# Designing a minibinder for methylmalonyl-CoA mutase

The target is methylmalonyl-CoA mutase, possibly a single domain of it: MGVAAGPIRVVVAKPGLDGHDRGAKVIARALRDAGMEVIYTGLHQTPEQIVATAIQEDADAIGLSILSGAHNTLFAAVIDLLKEREAEDILVFGGGIIPEADIPALKEKGVAEIFTPGATTQAIVDWVRENVRRPAGA

The starting binder has 67 residues: PPSLLEFENEEEREEEMREVLAFLREFDRQYGGGEELVRESVRFAREAGDPYMAEYYAEALVEFRNQ

In silico complex, binder last:
């Protein structure tokens, strides 16, 4: 098995205004335990820094953890930068405290999935494993 | 309900505030709208019933305007 691609590579980031990264570290650990390579950028990264890292590291996905309430603006900035850099094959997913009412607009913008606070780490791991590198419309 | 923000002490809180302000300055330089971004956070915290978080980002907004 496994002659094909190497492990899934995920950038995990907390852009901007969040003071602590408790949940993001837990997610990064779960992804690593599942056999993925995780680049955890730390706190207070700008969207430009996050996207640059994802491209430099040849990441398959970017996971954003946002508790600050700035999620609509920060997700949009990451998505727009990926479009500008012709890197839309990198999936963007996220979590944190994101109101359910905001999720449809984020998905319309291009966010592949938003996990609510009730989602388990295993659900996130499973989703990433199943969706990275899937063709649109498959 | 407990706040989404928690600091061990005032020194840690002030250190994180400096990091938040540095981020806001860089975000504003790259994209504009740094003030609007932190106002989103204040509004969110108020709607969530988190007065500690609301006060924290309100302080960040004031400091950002005074730069």
């Amino acid at each position: 098995m496994g002659v094909a691609a190497g492990p899934i590579r995920v950038v995990v980031a907390k852009p901007g205004l969040d003071g602590h990264d408790r949940g993001a570290k837990v997610i990064a650990r779960a992804l690593r335990d599942a056999g993925m390579e995780v680049i955890y950028t730390g706190l207070h990264q700008t969207p430009e820094q996050i996207v640059a890292t994802a491209i430099q590291e040849d990441a398959d996905a970017i996971g954003l953890s946002i508790l600050s309430g700035a999620h609509n603006t920060l997700f949009a900035a990451v998505i727009d930068l990926l479009k500008e850099r012709e890197a839309e094959d990198i999936l963007v997913f996220g979590g944190g405290i994101i109101p359910e009412a905001d999720i449809p607009a984020l998905k319309e913008k291009g966010v592949a999935e938003i996990f609510t606070p009730g989602a388990t780490t295993q659900a996130i791991v499973d989703w990433v494993r199943e969706n990275v590198r899937r063709p649109a419309g498959a | 309900p407990p706040s989404l923000l928690e600091f061990e002490n005032e020194e840690e809180r002030e250190e994180e505030m400096r990091e938040v302000l540095a981020f806001l300055r860089e975000f504003d330089r790259q994209y504009g709208g740094g003030e609007e971004l932190v106002r989103e956070s204040v509004r969110f915290a108020r709607e969530a019933g988190d007065p500690y978080m609301a006060e924290y980002y309100a302080e960040a907004l004031v400091e950002f305007r005074n730069q």

Every structure and every change in binding described here is a computed prediction, unconfirmed by experiment.

## Helices 1 and 2

The binder's Q30, in helix 1, rests against the target's E48. What would you expect from Q30E? Expect stronger predicted binding. E30 stays beside E48 and gains a hydrogen bond to target T46, which may outweigh the cost of neighbouring negative charges. Binder E16 and Y31 also gain hydrogen bonds, to the target's G19 backbone and D80 respectively. This design becomes the template, the best so far, on which the next round builds.

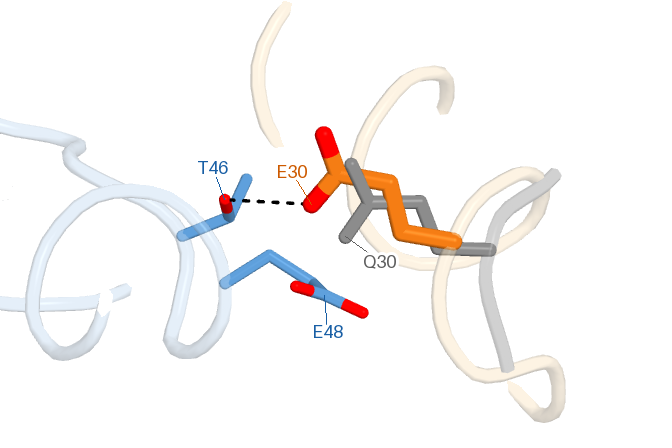
Q30E beside target T46 and E48, with the old side chain gray, the new one orange and target residues blue. Throughout, dashed lines are the polar contacts of just the one model drawn; the text counts only contacts that most of the models share.

Binder L24 touches target L17, while F44 in helix 2 lies against the target's G69, H71, I97 and P99. Is binding impaired by L24I with F44A? Yes, severely, the prediction says, and the template stays. The binder cannot be placed reliably. Losing a broad aromatic surface is a plausible cause, though isoleucine's different branching may contribute.

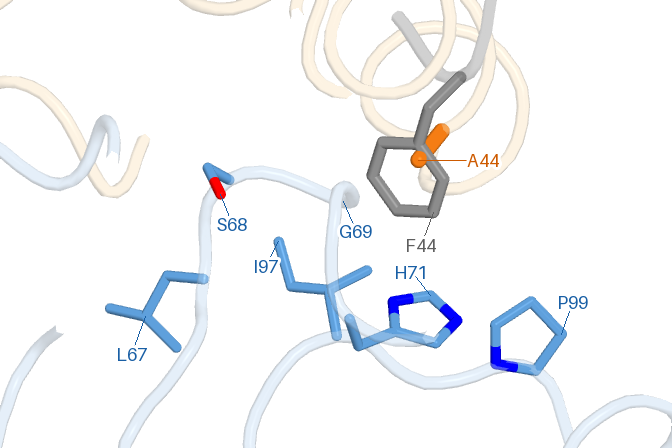
F44A near target S68, G69, H71, I97 and P99.

Binder E19 leans on target H44, and binder A48 has no lasting contact. Do E19R and A48R hurt binding? No, they are predicted to help, and both enter the template. R19 still meets H44, R48 grazes target I97, and binder L4 gains a backbone hydrogen bond to target H20. Added positive charge may suit this acidic target, but neither replacement can claim the gain alone.

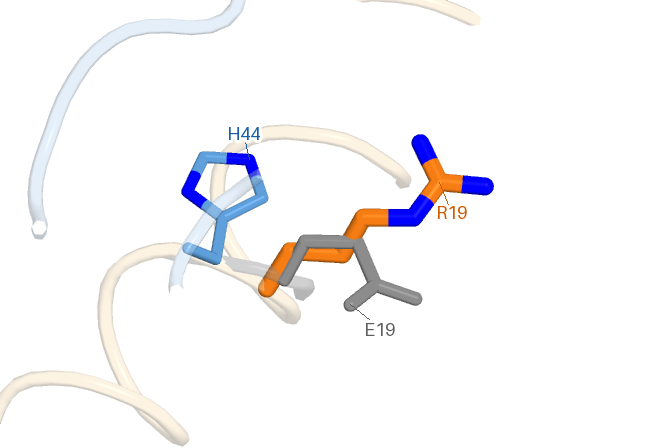
E19R beside target H44.

## Helix 3 and the N-terminal region

The binder's E63, in helix 3, has no steady partner on the target. What should we expect from E63R? Expect roughly unchanged binding, so the template keeps E63. Arginine finds no partner either, which probably explains why reversing this charge matters so little.

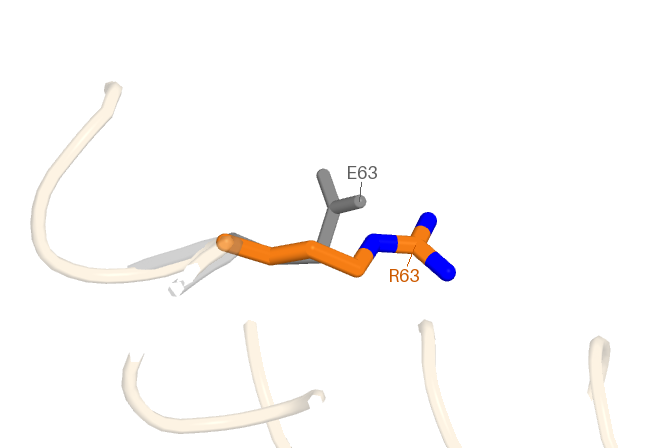
E63R, with no target residue close enough to draw.

Binder L5 brushes target H20, and binder E16 hydrogen-bonds to target H44. Is binding impaired by L5Y with E16D? Yes, predicted binding weakens, and neither is kept. Y5 settles against H20 and D16 retains the H44 bond, but binder L4 leaves target I97 and binder E30 loses target T46 while sitting near the like-charged E48. Those indirect losses may explain the decline.

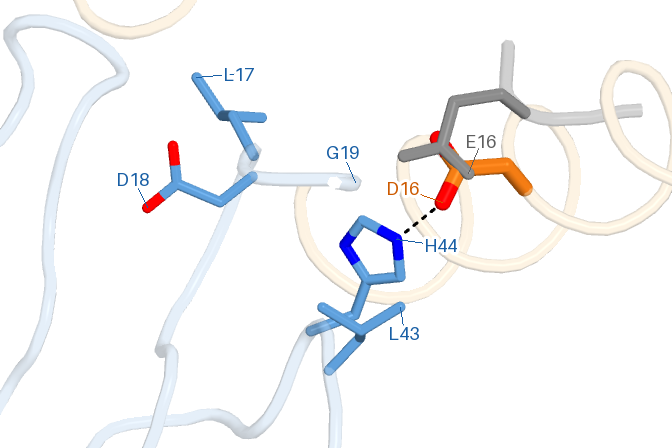
E16D near target L17, D18, G19, L43 and H44.

N9, in the binder's opening loop, makes no persistent target contact. Does N9D hurt binding? No, computed binding is essentially unchanged, and the template stands. Aspartate does not engage the target either, so its charge presumably has little to act on.

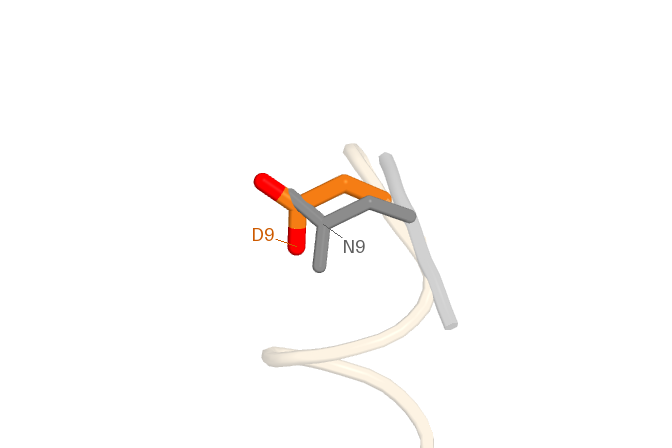
N9D, with no target residue near enough to show.

## The face of helix 1

Binder F23 nestles among the target's G16, L17, H44, Q45 and T46. What would you expect if F23L were applied? Expect far weaker binding, so F23 stays. Leucine reaches L17, H44 and T46 but loses G16 and Q45, and new contacts elsewhere do not compensate. Since this replacement comes alone, it suggests that the site needs the ring's size and flat shape as well as its hydrophobicity.

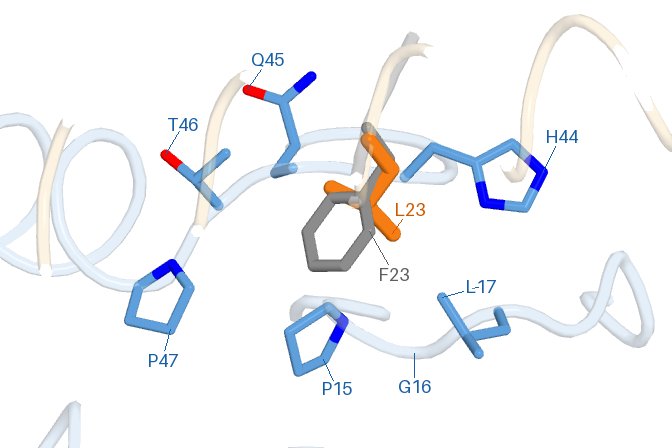
F23L among target G16, L17, H44, Q45 and T46.

Now consider that same F23 together with binder F44, which covers the target's S68, G69, H71, I97 and P99. Is binding impaired by F23H with F44L? Yes, the modelled loss is large, and both are dropped. No dependable bound structure emerges. Histidine is more polar than phenylalanine and leucine is smaller, so both patches may suffer.

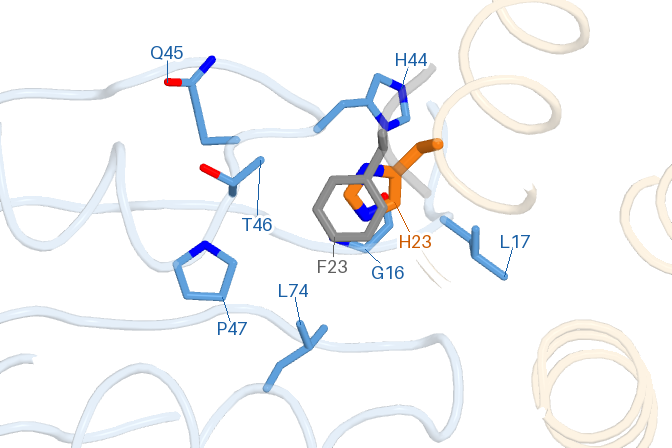
F23H among target G16, L17, H44, Q45 and T46.

Binder E16 hydrogen-bonds to target H44, while binder V38 only skims target L17. Do E16K and V38L hurt binding? Yes, they are predicted to hurt it badly, and the template is unchanged. L38 makes fuller contact with L17, and K16 bonds to the target's G19 backbone but not to H44. That lost bond may be costly, although crowding by leucine is also possible.

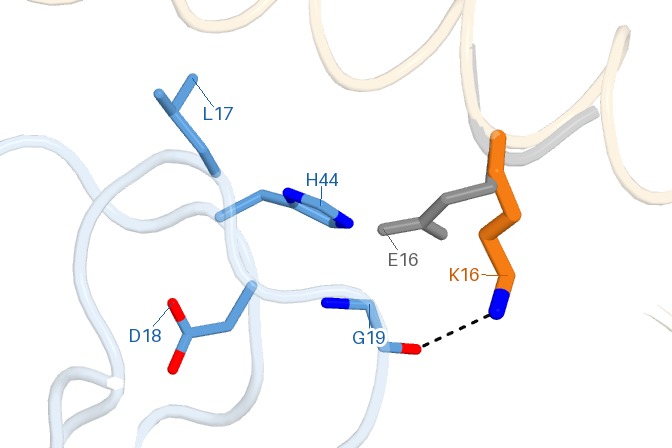
E16K near target L17, D18, G19 and H44.

Binder Y31 touches target A77 and hydrogen-bonds to target D80, while binder F23 sits between the target's L17 and H44 loops. What would you expect from F23N with Y31W? Expect much weaker binding, and neither replacement goes forward. The complex is too uncertain to read contacts from. Small, polar asparagine probably cannot stand in for the ring, and tryptophan's bulk may add to the trouble.

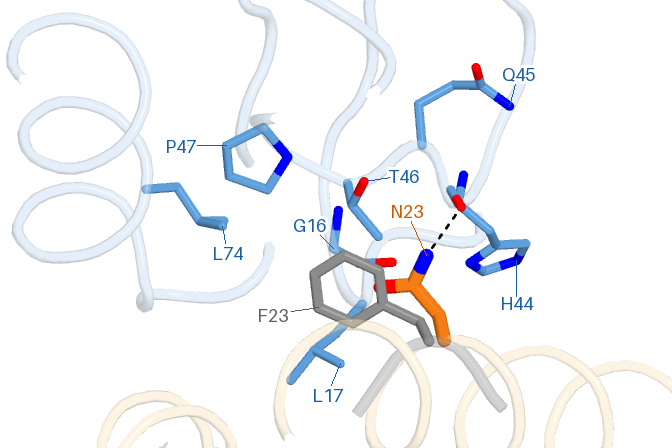
F23N among target G16, L17, H44, Q45 and T46.

Binder R19 lies along target H44, and binder E30 bonds to target T46 next to E48. Is binding impaired by R19Y with E30R? Yes, predicted binding falls sharply, and the template holds. Y19 still touches H44, and R30 forms a salt bridge with E48 but gives up T46. Contacts also shift around binder F23 and F27. The T46 bond may be worth more than the charge pair, though tyrosine could share the blame.

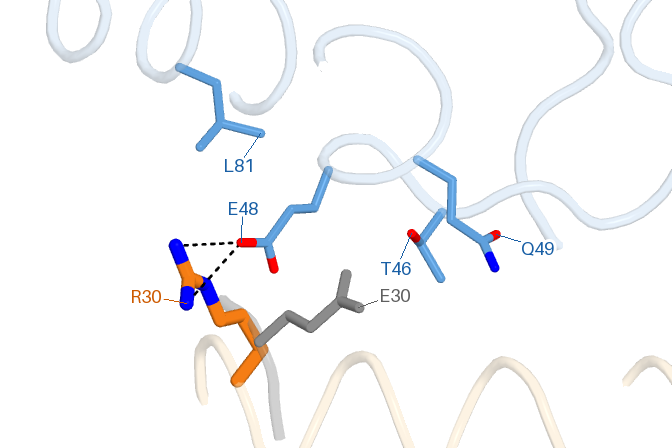
E30R near target T46, E48, Q49 and L81.

Binder F27 contacts the target's P47 and L74, and a turn later Y31 meets the target's A77 and D80. Do F27Y and Y31L hurt binding? No, the computation says they help, and both join the template. Y27 and L31 each rest on P47, giving up the other partners. A snugger fit around the nonpolar proline is possible, but the contacts alone do not explain the gain or say which replacement supplies it.

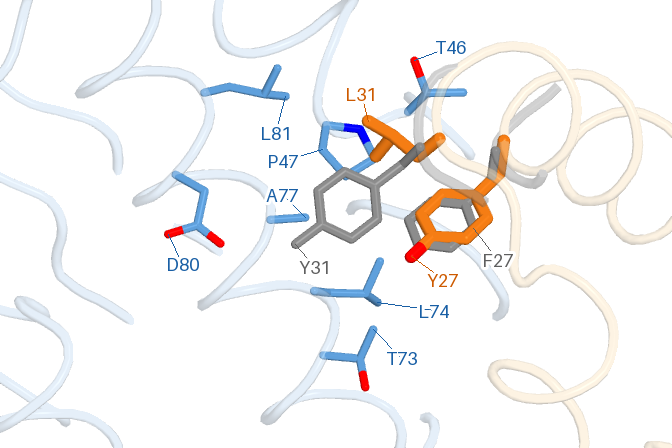
F27Y and Y31L near target P47, L74, A77 and D80.

Binder L31 now touches target P47, and binder E16 bonds to the target's H44 and G19 backbone. What should we expect from E16D with L31F? Expect a large drop in binding, so both are discarded. F31 reaches further, adding target A77 and L81, yet D16 bonds only to H44. Binder F23 loses target H44, and binder E30 loses target T46, as in the earlier E16D round. The shorter acid, the larger ring or both may displace helix 1.

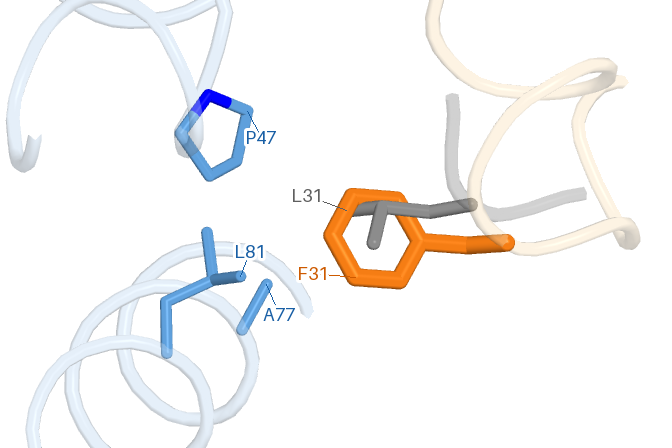
L31F beside target P47, A77 and L81.

## Around the target's T73 and L74

Binder L37 lies against the target's L17, A70, T73 and L74, and binder F23 spans the target's L17 and H44 loops. Is binding impaired by F23H with L37Y? Yes, it is predicted to suffer greatly, and the template remains. Both new side chains hydrogen-bond to the target's P15 backbone, and H23 also to that of H44. However, H23 loses target G16, L17 and Q45, and Y37 loses target T73. The polar bonds apparently fail to repay the lost packing.

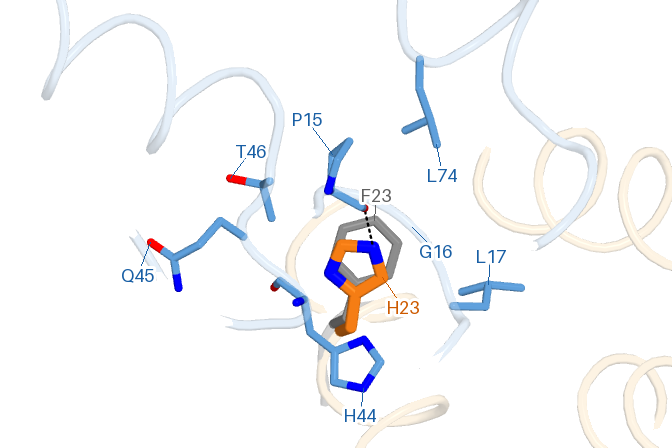
F23H near target P15, G16, L17, H44 and T46.

Binder E40 hydrogen-bonds to target T73 in this template, and binder R19 rests on target H44. Do R19M and E40W hurt binding? Yes, modelled binding is weaker, and neither is adopted. M19 keeps the H44 contact, while W40 only brushes target G69, A70 and T73. Trading a hydrogen bond for a loosely seated ring may be the cost, as may removing arginine's charge.

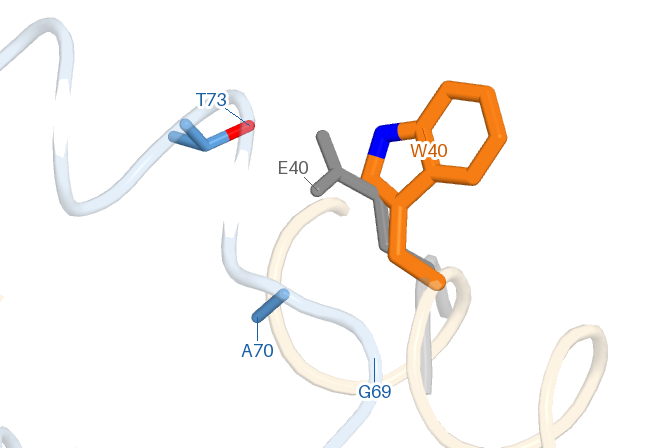
E40W beside target G69, A70 and T73.

Binder Y27 sits on target P47, with binder R19 still against target H44. What would you expect from R19M with Y27D? Expect far weaker binding, leaving the template as it is. M19 again touches H44, but D27 scarcely reaches target T46 and P47. The steeper fall than in the previous round, which shares R19M, suggests that a short, charged side chain is a poor cover for proline.

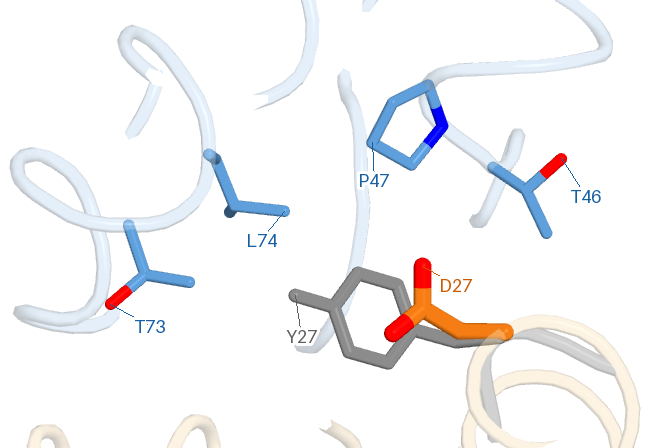
Y27D near target T46, P47, T73 and L74.

## The whole interface

The best design carries E19R, F27Y, Q30E, Y31L and A48R. It is predicted to bind far better than the starting binder, and its interface is modelled with confidence.

Its sequence is: PPSLLEFENEEEREEEMRRVLAFLREYDRELGGGEELVRESVRFARERGDPYMAEYYAEALVEFRNQ

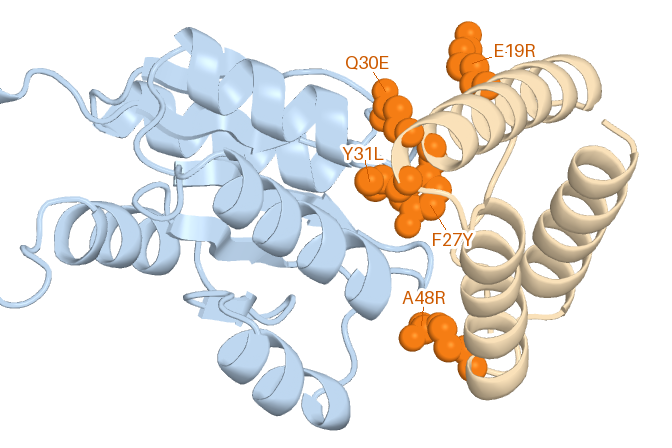
The final complex, with the target pale blue, the binder pale orange and side chains that differ from the start as orange spheres.

So what does this target want? The predictions favor phenylalanine at binder position 23, between the target's L17 and H44 loops, and glutamate at 30, bonded to target T46. Single replacements support both choices.

Paired replacements suggest the rest less firmly. On helix 1, they favor glutamate at 16 and arginine at 19 beside target H44, with tyrosine at 27 and leucine at 31 over target P47. On helix 2, they favor leucine at 37, glutamate at 40 near target T73, and phenylalanine at 44 against target I97 and P99. Binder V20, L24 and Y57 also surround target L17, though their individual worth is untested.

The predictions disfavor smaller or more polar side chains at binder position 23, and probably also shrinking 27 or 44, or shortening or reversing the acid at 16. Charge changes at 9 and 63 offer little. A new salt bridge or hydrogen bond is best judged alongside the contacts that disappear with it.